A lone cysteine, set among alanines on a helix, marks this site on a DUF3253 domain-containing protein from Alphaproteobacteria. The binder is a nanobody, numbered sequentially along its chain rather than by an antibody scheme. Every structure here is a model, and every statement about binding is a prediction drawn from the modelled interface, with nothing measured.

Target sequence: MNDNNETTDPAEAPGTAESATTRDPVADAILACLAAAKPGGSASPEDVARTVAEVRRKPSDPPDLWRRYLPAVKQQAISLARAGSIQVLRKGKPVDDPAHVKGIIRYRLPA

Starting nanobody: DVQLQASGGGSVQAGGSLRLSCVASQNVSSIPVMGWYRQVPGSQRERVALIFGGGTEYAGSVEGRFTISRDNAKNSIYLQMNNLKPEDSAVYYCRAFLKKPYWGQGTQVTVSS

The target's Cys33 shares its helical stretch with Asp28, Ala29, Ala32 and Ala36, while a second stretch presents Asp47, Arg50, Thr51, Glu54 and Val55. At the start, the binder's CDR1 rests Ser30 and Pro32 on Ala36, and Val33 on Glu54 and Val55. In CDR2, Leu50 and Phe52 meet Val55. In CDR3, Arg95 forms a salt bridge with Glu54, and Phe97 lies across Arg50, Thr51 and Glu54. All mutations are in the binder, and each mutant is compared with the parent, the best design so far.

The first mutant combines Ser30Ala in CDR1 with Leu50Tyr in CDR2, where the old residues touch the target's Ala36 and Val55, respectively. Computed binding goes up, and this becomes the parent. The pose shifts: Ala30 only grazes Ala36, Tyr50 stays on Val55, and the binder's Phe52 reaches the target's Ala29. A broad ring may cover the valine better than leucine does, but the two mutations share the credit.

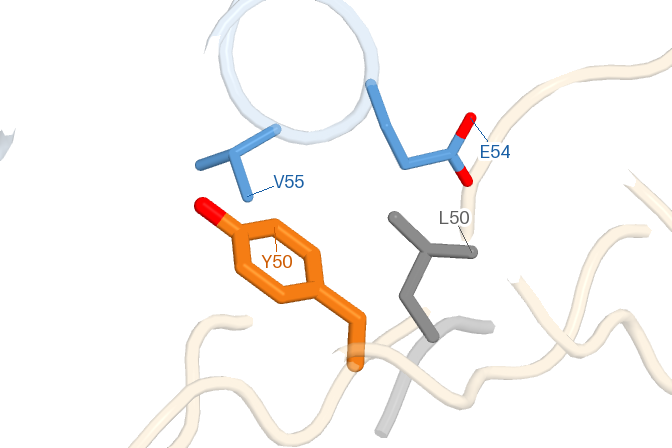
Leu50Tyr beside Glu54 and Val55, with the old side chain in gray, the new one in orange and target residues in blue. In every panel, a dashed line is a polar contact in that particular model; a bond that most other predictions lack is treated as absent in the text.

Gly53Gln adds a long polar side chain in CDR2, where glycine just brushes the target's Ala32. Predicted affinity falls sharply. The mutant has no reliable pose, perhaps because a long side chain finds little room so close to the helix.

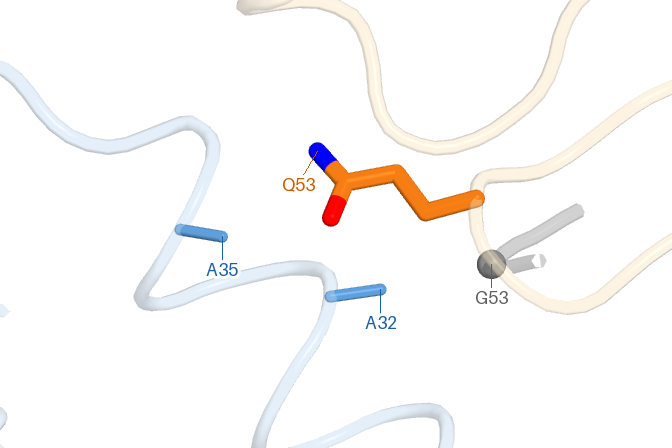
Gly53Gln laid onto the parent's pose, near the target's Ala32 and Ala35.

Phe97Gln replaces the CDR3 ring that lies on the target's Arg50, Thr51 and Glu54. The mutant scores far below the parent and cannot be placed with confidence. Although those target residues are polar, their side-chain carbons offer a surface that probably suits a flat ring better than a flexible amide.

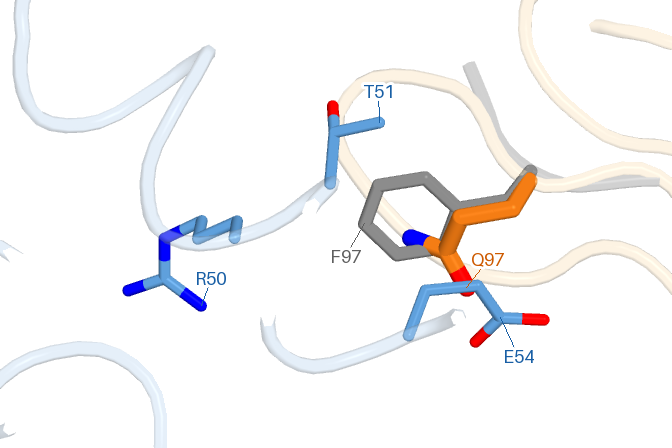
Phe97Gln overlaid on the parent's pose, with the target's Arg50, Thr51 and Glu54.

Ile31Leu exchanges isomers at a CDR1 position in marginal contact with the target's Ala36. Computed binding is essentially unchanged, and the parent stays. Leucine touches Ala36 just as lightly, so the branching of this side chain seems to matter little.

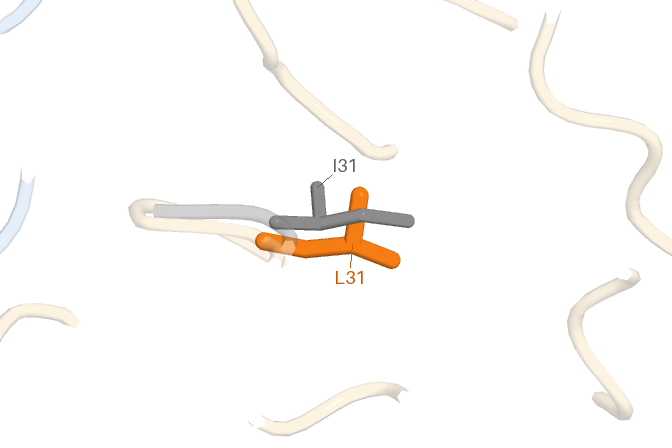
Ile31Leu, with no target residue close enough to be drawn.

Next door, Pro32Gln removes the proline that sits on the target's Ala36. This is expected to reduce affinity greatly. Gln32 packs against the target's Cys33 and hydrogen bonds to Thr51, so the new contacts do not explain the loss. The compact proline ring may be needed to hold CDR1 in shape.

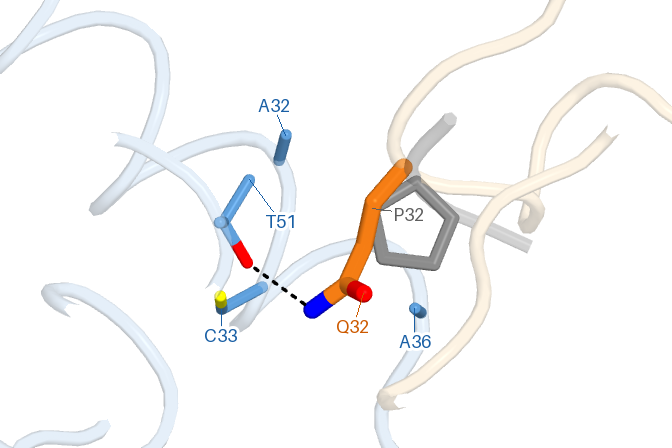
Pro32Gln among the target's Ala32, Cys33, Ala36 and Thr51.

Phe52Tyr in CDR2 comes together with Lys99Asn in CDR3. Phe52 touches the target's Ala29 and Val55, while Lys99 lies against Asp47, close to the like charge of the target's Arg106. Computed binding goes down steeply, and no convincing pose emerges. A hydroxyl may be unwelcome on the nonpolar patch, or the lysine may be missed beside the aspartate; the pair leaves this open.

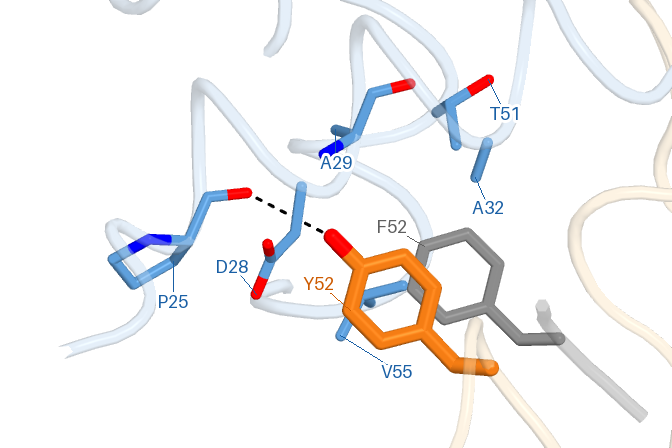
Phe52Tyr with target residues including Asp28, Ala29, Ala32 and Val55.

Leu98Trp enlarges a CDR3 residue that has no consistent contact with the target. Predicted affinity rises, and the mutation is carried forward. Trp98 packs on the target's Cys33 and Asp47, and the binder's Pro32 now meets Cys33 too. The large indole apparently spans a gap that leucine cannot, covering the nonpolar cysteine.

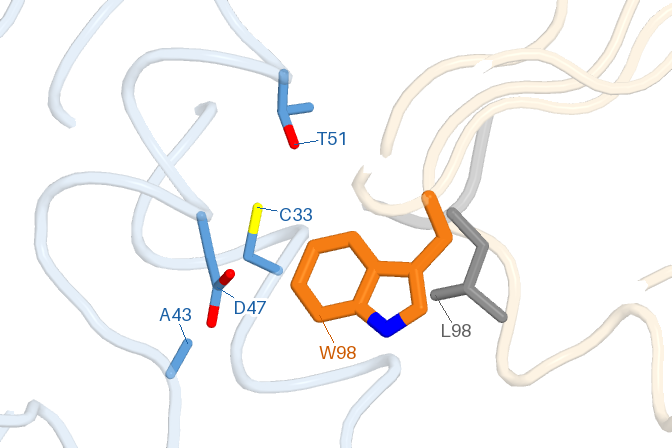
Leu98Trp near the target's Cys33, Ala43, Asp47 and Thr51.

Pro32Ala and Val33Arg alter neighbors in CDR1, the proline resting on the target's Cys33 and Ala36 and the valine on Glu54. The pair scores far below the parent, without a dependable pose. Arginine could in principle pair with Glu54, but its bulk may not fit, and alanine gives up proline's rigidity. Either could be responsible.

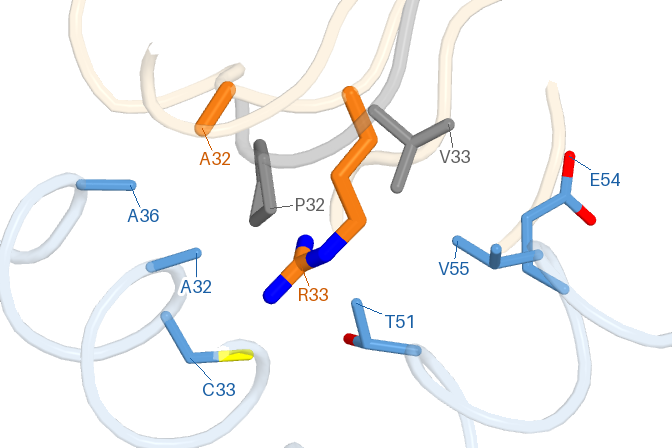
Pro32Ala and Val33Arg laid onto the parent's pose, with target residues including Cys33, Ala36, Glu54 and Val55.

Ala30Met lengthens a CDR1 residue that skims the target's Ala36, while Arg95Glu reverses the CDR3 charge that pairs with Glu54. Predicted affinity falls. Met30 reaches the target's Lys38, and Glu95 now sits near the like charge of Glu54. The binder's framework Arg47 forms a salt bridge with that glutamate, but Pro32 loses Cys33 and Val33 loses Glu54. Repulsion is the likeliest cause, though the charge reversal is not tested alone.

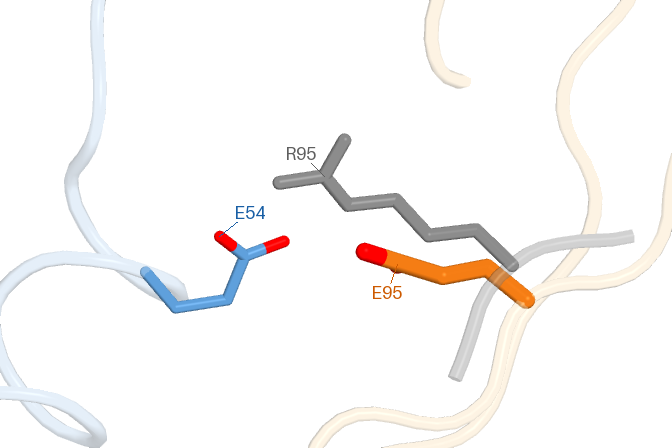
Arg95Glu beside the target's Glu54.

Tyr50Ala strips away the CDR2 ring that covers the target's Val55. Computed binding goes down. Ala50 makes no lasting contact and the pose shifts, with the binder's Trp98 gaining the target's Ala36 and Phe52 leaving Ala32. Position 50 appears to need enough bulk to reach the valine.

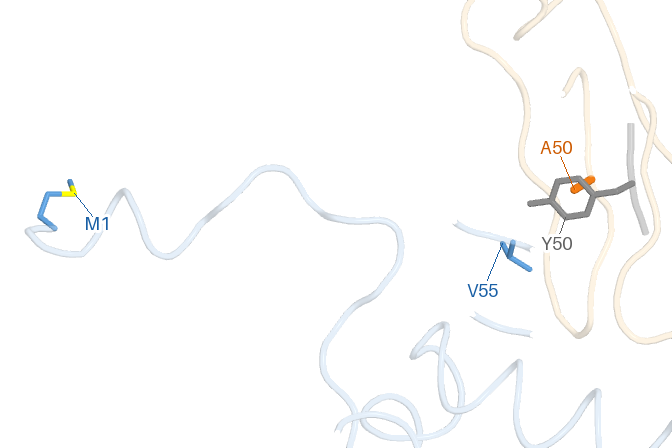
Tyr50Ala with the target's Val55 and Met1.

Val33Ala trims the CDR1 residue on the target's Glu54, and Phe97Tyr adds a hydroxyl to the CDR3 ring on Arg50, Thr51 and Glu54. Together they are expected to reduce affinity. Tyr97 keeps the same partners, whereas Ala33 only brushes Thr51 and Val55. In the shifted pose, the binder's Phe52 gains the target's Val52, and Arg47 loses a hydrogen bond to the Glu54 backbone. Looser packing at position 33 is plausible, but the hydroxyl may also contribute.

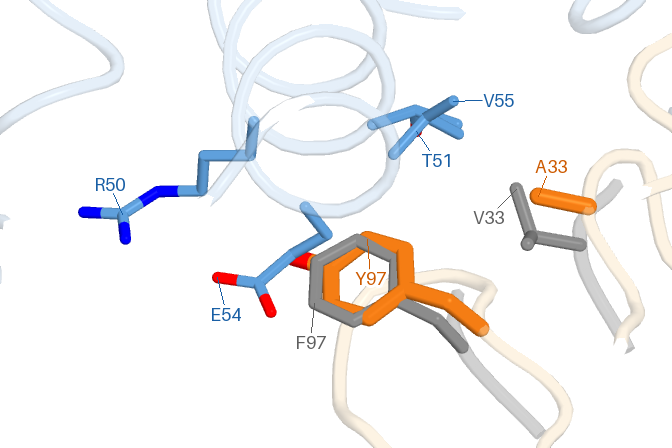
Val33Ala and Phe97Tyr against the target's Arg50, Thr51, Glu54 and Val55.

Gly53Pro puts a ring on the CDR2 glycine that hardly touches the target's Ala32. The mutant scores above the parent and replaces it. Pro53 packs on the target's Asp28, Ala29 and Ala32, while the binder's Phe52 gives up Ala29, Ala32 and Thr51. Elsewhere, Arg47 gains a salt bridge with Glu54, Tyr50 a hydrogen bond to the Val55 backbone, and Trp98 a contact with Ala36. Unlike glutamine, proline is compact, so it probably fits against the helix while stiffening the loop.

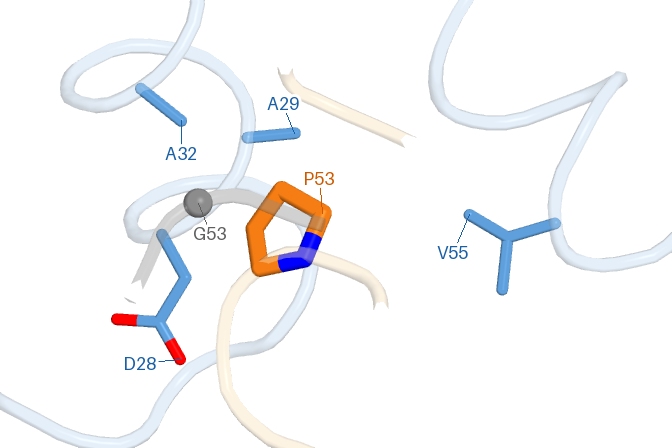
Gly53Pro with the target's Asp28, Ala29, Ala32 and Val55.

Trp98His puts a smaller, more polar ring in place of the CDR3 indole on the target's Cys33, Ala36 and Asp47. Predicted affinity falls a long way. Like the original leucine, His98 holds no stable contact, which suggests that this position needs tryptophan's reach and that aromatic character alone is insufficient.

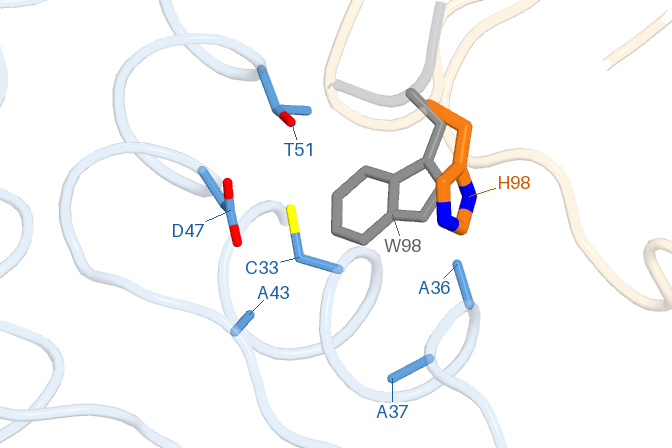
Trp98His near target residues including Cys33, Ala36, Ala43 and Asp47.

Phe52Gly and Trp98Asp remove the CDR2 ring on the target's Val55 and the CDR3 ring on Cys33, Ala36 and Asp47. Computed binding goes down heavily, leaving no trustworthy pose. Much nonpolar surface disappears, and the new carboxylate would lie near the target's Asp47, but the share of each mutation is unknown.

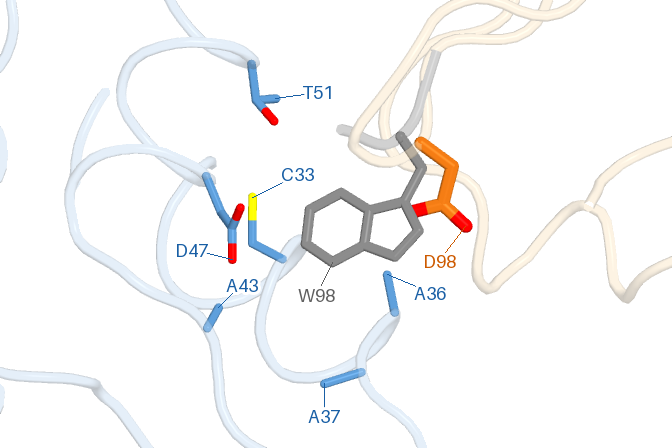
Trp98Asp overlaid on the parent's pose, with target residues including Cys33, Ala36 and Asp47.

Pro32Leu places a larger nonpolar side chain at the CDR1 contact with the target's Ala36. It scores far below the parent. Leu32 touches the target's Ala32, Cys33, Ala36 and Thr51, but the binder's Pro53 lifts off Asp28 and Ala29, and Arg47 loses its salt bridge with Glu54. Extra bulk or a changed loop shape may unseat the other contacts. As with glutamine, wider contact does not make up for losing proline.

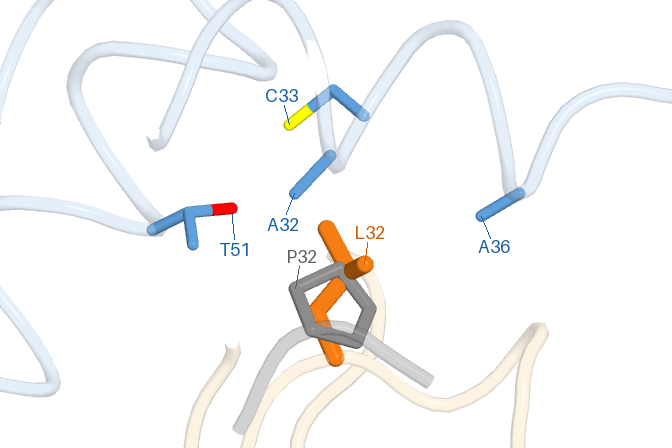
Pro32Leu among the target's Ala32, Cys33, Ala36 and Thr51.

Tyr50Ala is now paired with Phe97Gly. The CDR2 tyrosine packs on the target's Val55 and hydrogen bonds to its backbone, and the CDR3 phenylalanine covers Arg50, Thr51 and Glu54. The combination is expected to reduce affinity severely, and the model settles on no clear pose. Tyr50Ala alone cost less in an earlier parent, so losing Phe97 probably adds to the damage.

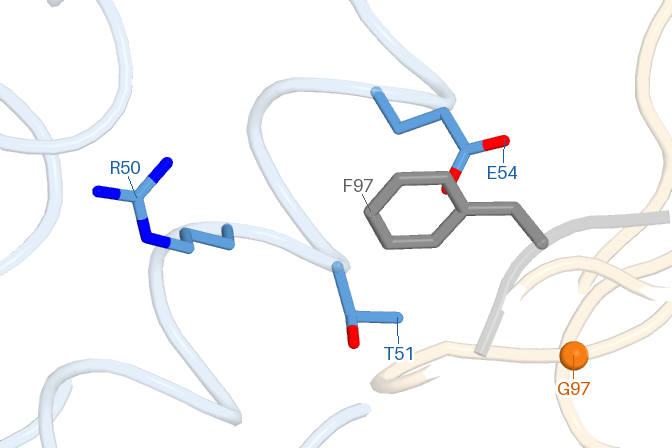
Phe97Gly beside the target's Arg50, Thr51 and Glu54.

Ala30Ile adds branched bulk in CDR1, where alanine lightly touches the target's Ala36. Predicted affinity holds about level, and the parent is kept. Ile30 only skims Ala35 and Ala36, consistent with a rim position where extra carbon buries little.

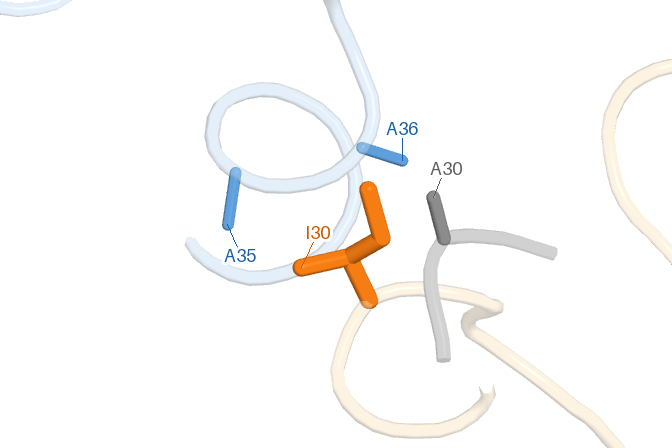
Ala30Ile near the target's Ala35 and Ala36.

Phe52Thr and Pro53Arg change adjacent CDR2 residues, the first lying on the target's Val55 and the second on Asp28, Ala29 and Ala32. Computed binding goes down by a wide margin, and the pose is uncertain. Threonine offers less nonpolar cover, and arginine may be too long for the space despite nearby Asp28, though the two effects cannot be separated.

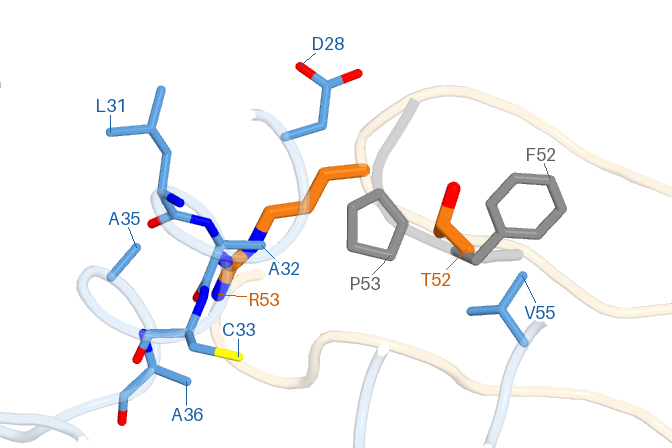
Phe52Thr and Pro53Arg laid onto the parent's pose, with target residues including Asp28, Ala32, Ala36 and Val55.

The best design overall carries Ser30Ala, Leu50Tyr, Gly53Pro and Leu98Trp. Its predicted binding is far above that of the starting nanobody, and its interface is modelled with confidence.

Final nanobody: DVQLQASGGGSVQAGGSLRLSCVASQNVSAIPVMGWYRQVPGSQRERVAYIFPGGTEYAGSVEGRFTISRDNAKNSIYLQMNNLKPEDSAVYYCRAFWKKPYWGQGTQVTVSS

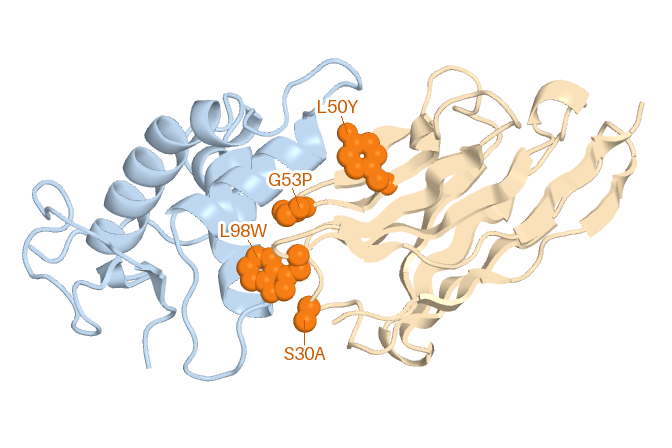
The whole final complex, with the target in pale blue, the binder in pale orange and the side chains that differ from the start as orange spheres.

Against this target, the predictions favor compact rings on the alanine-rich helix and large aromatics around it. The binder's Pro32 sits on the target's Ala36, and Pro53 on Asp28, Ala29 and Ala32. Trp98 spans Cys33, Ala36 and Asp47, Phe97 covers Arg50, Thr51 and Glu54, and Tyr50 and Phe52 share Val55, with the tyrosine also bonding to its backbone.

The models also favor positive charge facing the target's Glu54, supplied by the binder's Arg47 and Arg95, with Val33 packed alongside and Lys99 against Asp47. That support is less direct, since Arg47 is never mutated and the others change only in pairs. Binder positions 30 and 31 tolerate the nonpolar swaps tried singly, without predicted gain. The predictions disfavor replacing Pro32, placing long side chains at position 53, shrinking the aromatics, and bringing acidic side chains near the target's Asp47 or Glu54.